# A minibinder against a gammaproteobacterial MmgE/PrpD family protein

The binder covers a broad surface of its target, an MmgE/PrpD family protein from Gammaproteobacteria: a largely apolar helical face and the exposed edge of a neighbouring strand. The starting design, 73 residues long, lays its N-terminal loop and a long helix across the helices and pairs a strand with that edge. All structures and binding effects here are computed predictions rather than measurements.

Target sequence: MDNIIPFPTWGKDALANALQVIRGHYATAGLSQSASDAAIEEITPIFKKYLGGKVDFAMDIPACGLSQDQIDLIANAHGKCVQEIFECHGQQLGLALCEIAGIVGAKYDT

Starting binder: KKFSKKKFSKEAQKEMIQILNAVAEDLTEEEVKKLKKILKKYSKKYKLKGKTIRIKHRAHFGNGIIIVLEVID

Predicted structure:
Amino acid sequence: MDNIIPFPTWGKDALANALQVIRGHYATAGLSQSASDAAIEEITPIFKKYLGGKVDFAMDIPACGLSQDQIDLIANAHGKCVQEIFECHGQQLGLALCEIAGIVGAKYDT
Amino acid sequence: KKFSKKKFSKEAQKEMIQILNAVAEDLTEEEVKKLKKILKKYSKKYKLKGKTIRIKHRAHFGNGIIIVLEVID
């Protein structure tokens, strides 16, 4: 009876968007294009690893007999929790990934 | 000195956090829509009366969200 409902999509391509941000900031901070290409190549697997990270949680609800108002309340409360967890974790993750990108950029600045 | 690491870190961190927050908003919106549909579907199943649904989430920043439903007593 159990169902697995995968959401294989994150709204946009997070890895590509993050790397585009880093490439833009490499340029404005003075890194040459060739150094940026090398740095991007090195950080890509690191970014892919950590942007693929996961947050797990669970809740228990009655299997049937919920009114539409109860369904809306449960789903909306759940969504708020998901959003708060992602924002908290994303903030820490964003700071760390950019610090790593800065170190790698400086490594290739020749 | 060609590369300013200090300027990079300050500006990149600000923009990166904005993007990750926008991603969190998008994932949450899709999650709520799909969860409402699922709960409405199960709420109509009479053979599940007295049972519990355990909703497990595994949210991936780069790959989306996986919902696993288990019927338990």

Each mutant is made from, and compared with, the incumbent, the best design so far. Residues belong to the binder unless marked as the target's.

1. The Ile17Met, Ile67Val mutant is predicted to perform on a par with the starting design, which stays the incumbent. Met17 keeps target Gln91 but loses target Leu95, and Val67 gives up a backbone hydrogen bond to target Ile5 and packing against target Phe7. Those contacts appear dispensable.

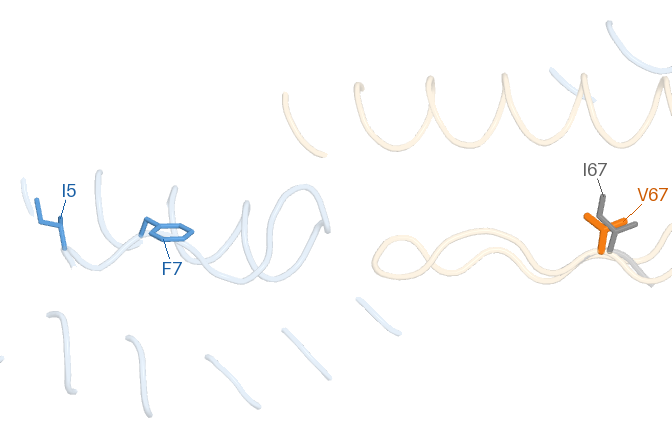
Ile67Val near target Ile5 and Phe7, with the old side chain gray, the new one orange and target residues blue. In every panel, a dashed line is a polar contact in that particular model; only those that persist from model to model count as bonds in the text.

2. The modeled complex suggests that Ile66Met with Leu69Asp tightens binding, and this mutant becomes the incumbent. In the second strand, Ile66 only grazed the target, while Leu69 shared a backbone hydrogen bond with target Asn3. Neither new residue makes a lasting contact, so the gain has no direct explanation, although in the helix Leu35 picks up target Met59 and Leu39 reaches target Ile74.

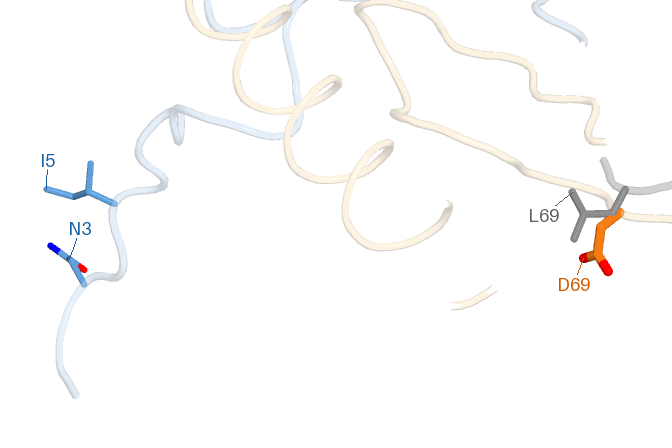
Leu69Asp with target Asn3 and Ile5.

3. For Lys5Ala, Lys7Arg and Tyr42Leu, the model expects binding to fall. Shortening loop residue 5 keeps target Gly102 but loses target Ile103, and the faint contacts at positions 7 and 42 disappear. Losing the lysine's aliphatic stem may contribute.

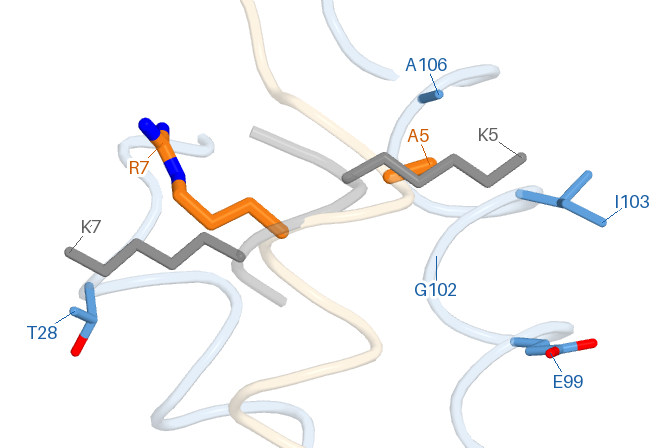
Lys5Ala and Lys7Arg with target Thr28, Gly102 and Ile103.

4. The Phe3Tyr, Ala24Glu, Thr52Ile mutant is predicted to perform far worse than the incumbent. Tyr3 and Ile52 keep their predecessors' contacts and add to them. Glu24, in the helix, still meets target Phe86 but brings a carboxylate beside target Glu87, making charge repulsion the likeliest cause.

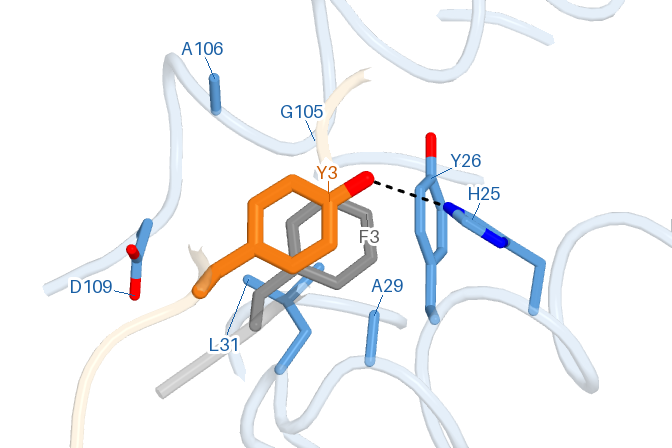
Phe3Tyr among target His25, Tyr26, Leu31 and Asp109.

5. Modeling suggests that Ser9Asp, Glu25Leu and Lys36Arg together loosen binding greatly. Asp9 sits near the like charge of target Glu99, and Arg36 loses the lysine's salt bridge to target Asp72 and its packing against target Ile71 and Ala75. Either could outweigh Leu25's new contact with target His89.

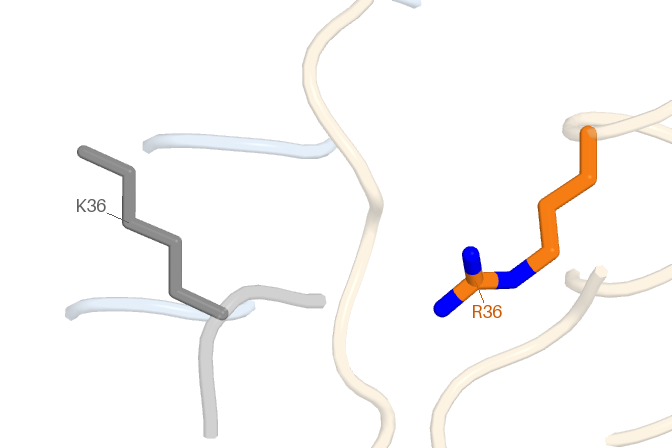
Lys36Arg, with the old binder laid onto the new pose and no target residue near enough to draw.

6. With Phe3Tyr, His57Leu and Phe61Leu, binding is expected to hold, and the incumbent stays. Tyr3 adds a hydrogen bond to target His25. Leu57 keeps the strand pairing but cannot hydrogen bond to target His78, and the smaller Leu61 retains target Phe86 while losing target His89, Gly90 and Leu93. Gains and losses may cancel.

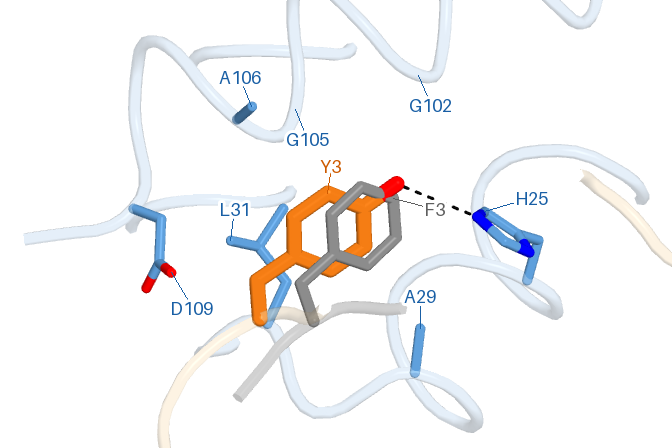
Phe3Tyr with target His25, Ala29, Leu31 and Asp109.

7. The Tyr42Phe, Lys49Glu form is predicted to do worse than the incumbent. Helix position 42 remains at the fringe of the interface, while loop residue 49 loses target Cys64 and Ser43 loses its backbone hydrogen bond to target Gly65. The hold on this target loop seems easily disturbed.

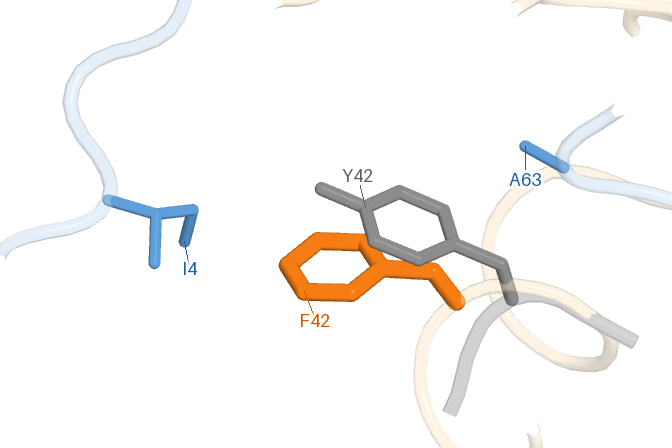
Tyr42Phe with target Ile4 and Ala63.

8. The modeled complex suggests that Gln13Val with His57Ile leaves binding about the same, so neither is kept. Val13 still lies against target Leu95 and Cys98, without glutamine's hydrogen bond. Ile57 loses target His78 but stays paired with the backbone of target Phe57. Neither side-chain hydrogen bond looks essential.

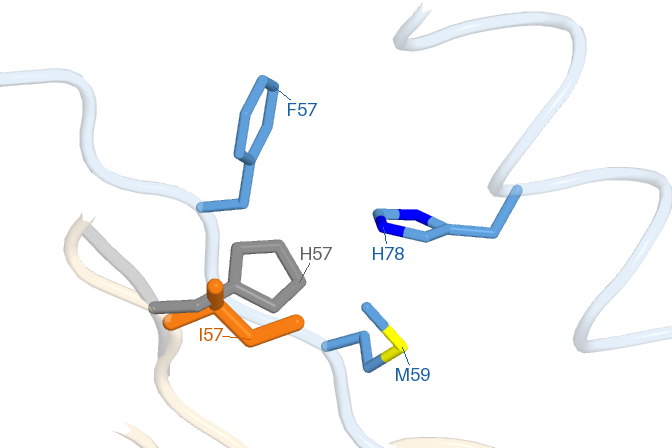
His57Ile with target Phe57, Met59 and His78.

9. For Leu39Phe, Ala59Glu and Phe61Tyr, the model expects weaker binding. Phe39 loses target Ile74, Glu59 loses both the backbone pairing with target Val55 and the contact with target Phe86, and Tyr61 has no stable partner. A charge facing this apolar patch may unseat the strand's end and the following loop.

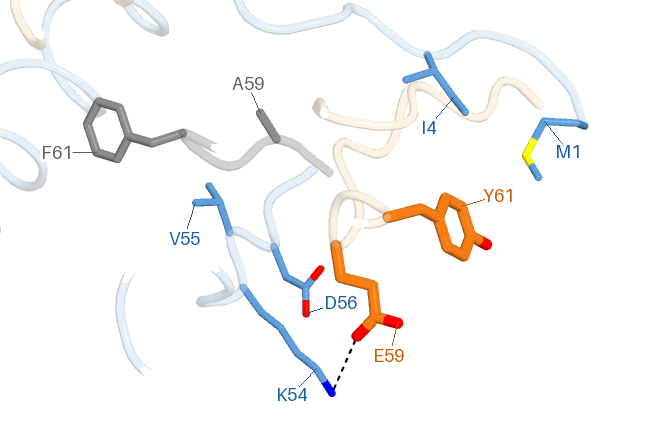
Phe61Tyr and Ala59Glu with target Lys54, Val55 and Asp56, the old binder laid onto the new pose.

10. The Phe8Leu, Glu15Gly, Tyr42Trp mutant is predicted to fall short of the incumbent. Leu8 no longer reaches target Ile22, Tyr26 or Gly102, Gly15 loses the hydrogen bond to target His25, and Trp42 stays peripheral. Thinner loop packing and a helix-weakening glycine are both plausible causes.

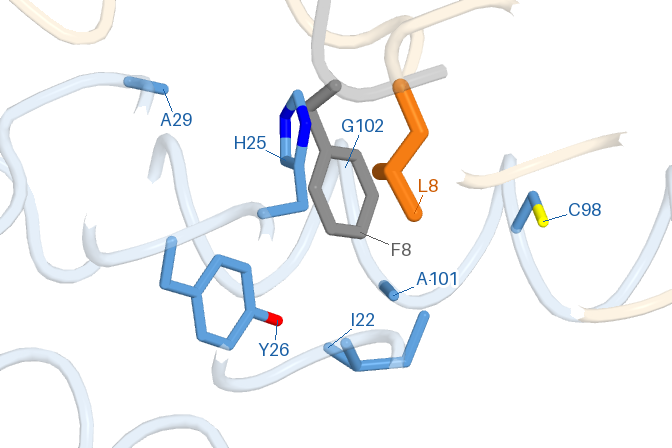
Phe8Leu among target Ile22, His25, Tyr26 and Ala101.

11. In the modeled complex, Tyr42Val with Phe61Tyr loosens binding. Tyr61 hydrogen bonds to the backbone of target Phe86 and Gly90 but loses packing against target His89. Val42 meets target Met1, while Ser43, Leu48 and Lys49 let go of the loop around target Cys64. Either site could be responsible.

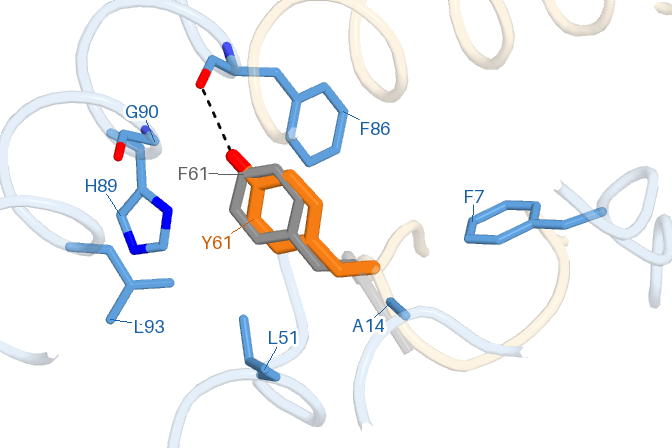
Phe61Tyr with target Phe86, His89, Gly90 and Leu93.

12. With Ser4Val, Glu31Tyr and Gly62Asp, binding is expected to fall. Tyr31 keeps the hydrogen bond to target His78 and adds target Phe57, but loop positions 4 and 62 lose their backbone bonds to target Ala29 and Leu51, respectively, and the pose shifts. Position 62 may need glycine's flexibility.

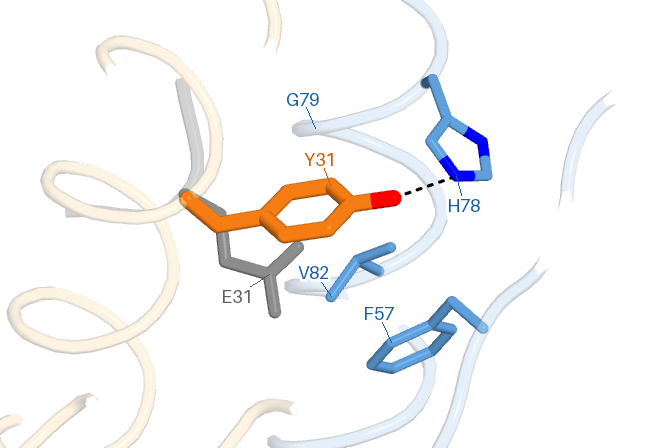
Glu31Tyr with target Phe57, His78, Gly79 and Val82.

13. The Ala12Arg, Thr28Phe, His57Gln mutant is predicted to outperform the incumbent, and takes its place. In the helix, Arg12 trades alanine's packing against target His25 and Cys98 for hydrogen bonds to target Thr28 and the backbone of target Gly24. Phe28 gives up a hydrogen bond but spreads over target Gly79, Lys80 and Gln83, where the glycine presumably leaves room for a ring. Gln57 preserves the strand pairing and the hydrogen bond to target His78. No single replacement can be given the credit.

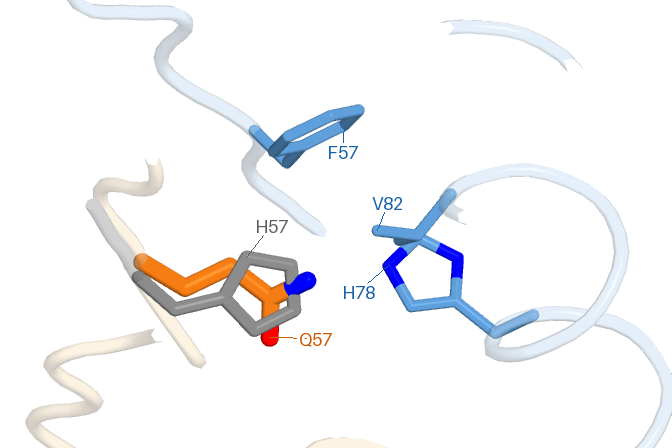
His57Gln with target Phe57, His78 and Val82.

14. Modeling suggests that Asn21Leu, Ala59Lys and Phe61Tyr loosen binding relative to the new incumbent. Leu21 settles against target Glu87, Lys59 adds target Phe57 and Val82, and Tyr61 adds hydrogen bonds while keeping its packing. These contacts do not explain the loss, though burying polar groups at 59 and 61 may be costly.

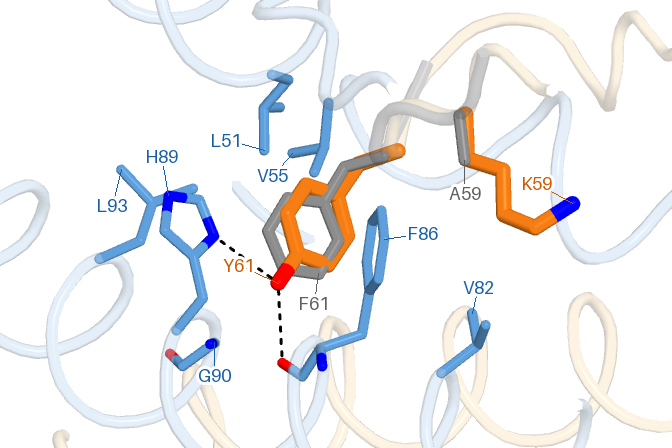
Phe61Tyr and Ala59Lys with target Val55, Val82, Phe86 and His89.

15. For Ala59Lys with His60Tyr, the model expects binding to fall sharply. Lys59 again lies among target Phe57, Val82 and Phe86, none of which can neutralize its charge, and Tyr60 keeps target Lys54 but loses target Gly52. The lysine is the natural suspect, though it is not tested alone.

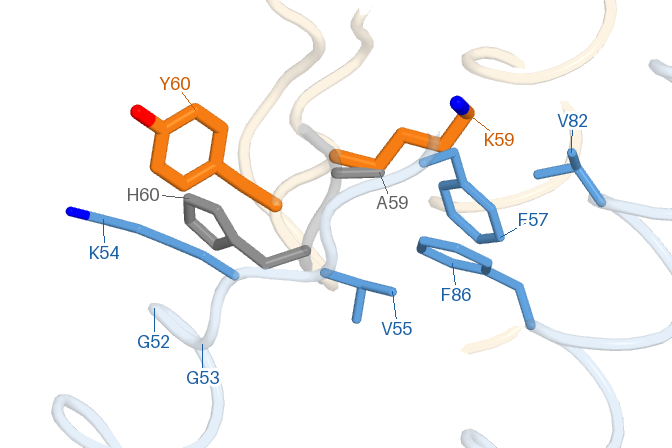
Ala59Lys and His60Tyr with target Gly52, Lys54, Phe57 and Phe86.

16. The Ala24Gly, Lys45Arg, Arg54Ala form is predicted to perform worse than the incumbent. Gly24 lacks the methyl group that rested on target Gln83 and Phe86, and Ala54 forfeits the strand's salt bridge to target Asp60. Position 45 is marginal before and after, so the other two probably matter more.

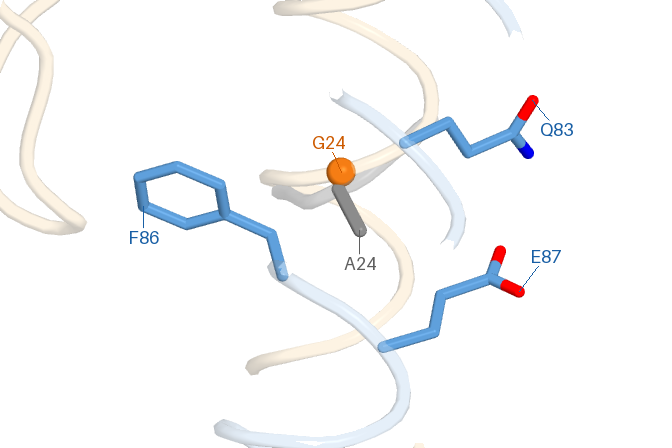
Ala24Gly with target Gln83, Phe86 and Glu87.

17. The modeled complex suggests that Lys40Leu, Thr52Ile and Gly64Met leave binding essentially unchanged, and the incumbent stays. Leu40 remains peripheral, Ile52 adds target Ile61 and Met64 finds target Trp10, while Gly62 loses its backbone bond to target Leu51. With Thr52Ile and Phe3Tyr each apparently tolerated, suspicion in mutant 4 falls further on Ala24Glu.

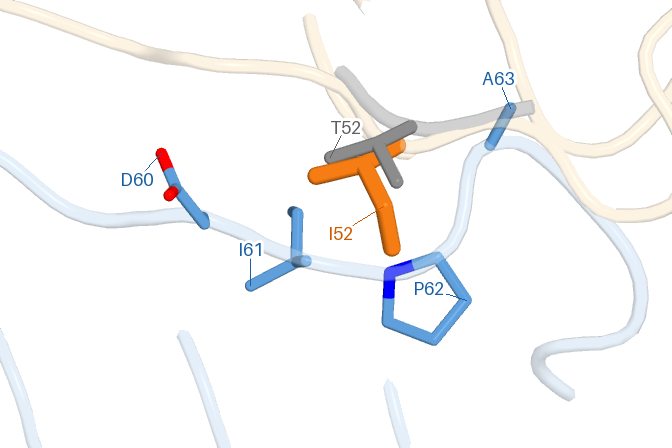
Thr52Ile with target Asp60, Ile61, Pro62 and Ala63.

18. With Phe8Trp and Gln57Arg, binding is expected to hold, and neither is carried forward. Trp8 keeps target Ile22 and His25 but loses target Cys98 and Ala101. Arg57 drops the hydrogen bond to target His78 yet stays paired with target Phe57, again suggesting that the backbone matters most here.

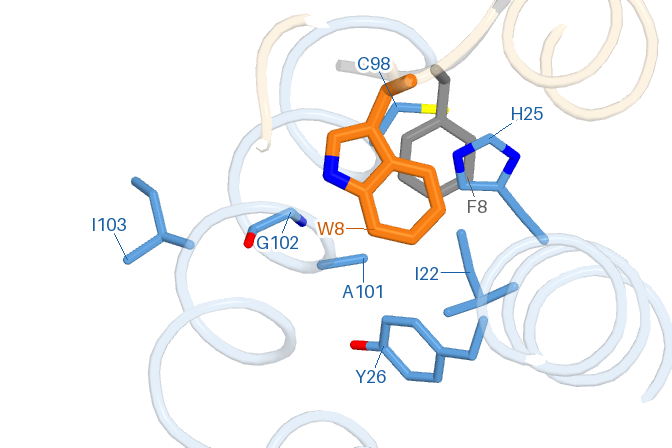
Phe8Trp among target Ile22, His25, Cys98 and Ala101.

19. The Phe3Val, Val32Ile, Phe61Trp mutant is predicted to bind less well than the incumbent. Ile32 adds target Gly79 and Trp61 retains the old packing, but Val3 loses the whole site formed by target Tyr26, Ala29, Leu31, Gly105, Ala106 and Asp109. Valine is probably too short to fill it.

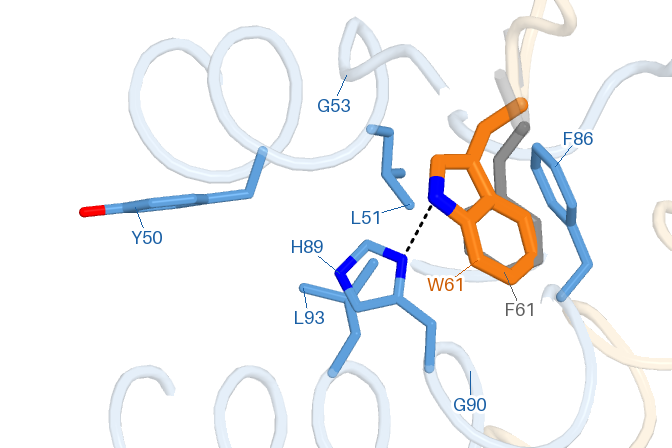
Phe61Trp with target Leu51, Gly53, Phe86 and His89.

The best design is mutant 13, which carries Ala12Arg, Thr28Phe, His57Gln, Ile66Met and Leu69Asp. It is predicted to bind far better than the starting design, and its interface is modeled with confidence.

Final binder: KKFSKKKFSKERQKEMIQILNAVAEDLFEEEVKKLKKILKKYSKKYKLKGKTIRIKQRAHFGNGIMIVDEVID

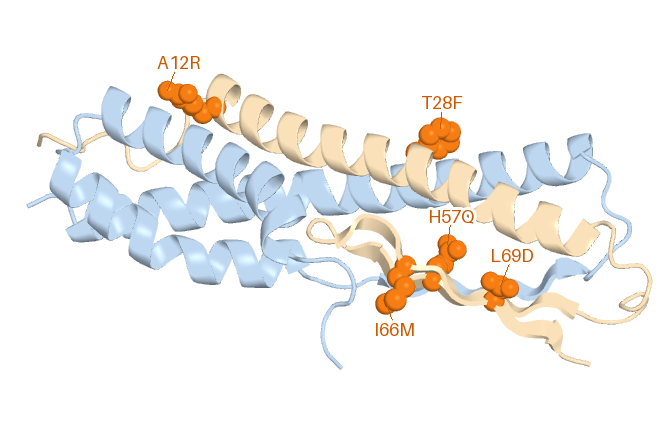
The final complex, target pale blue and binder pale orange, with side chains that differ from the start as orange spheres.

Because replacements always come in groups, preferences at single positions are inferences. In the N-terminal loop, the predictions favor aromatic rings at 3 and 8. Along the helix they favor apolar residues at 16, 20, 35 and 39, alanine at 24 and lysine at 36 facing target Asp72. The best design adds a long hydrogen-bond donor at 12 and a ring at 28.

The first strand pairs with the target's edge through the backbones of residues 53, 55, 57 and 59. Position 57 accepts varied side chains, whereas the predictions favor arginine at 54 opposite target Asp60, alanine at 59, phenylalanine or perhaps leucine at 61, and glycine at 62. Second-strand contacts with the target's N-terminus appear unnecessary. The predictions argue against charge at 59, tyrosine at 61, acidic residues near target Glu87 or Glu99, and changes around Tyr42 and Lys49 that release the loop bearing target Cys64.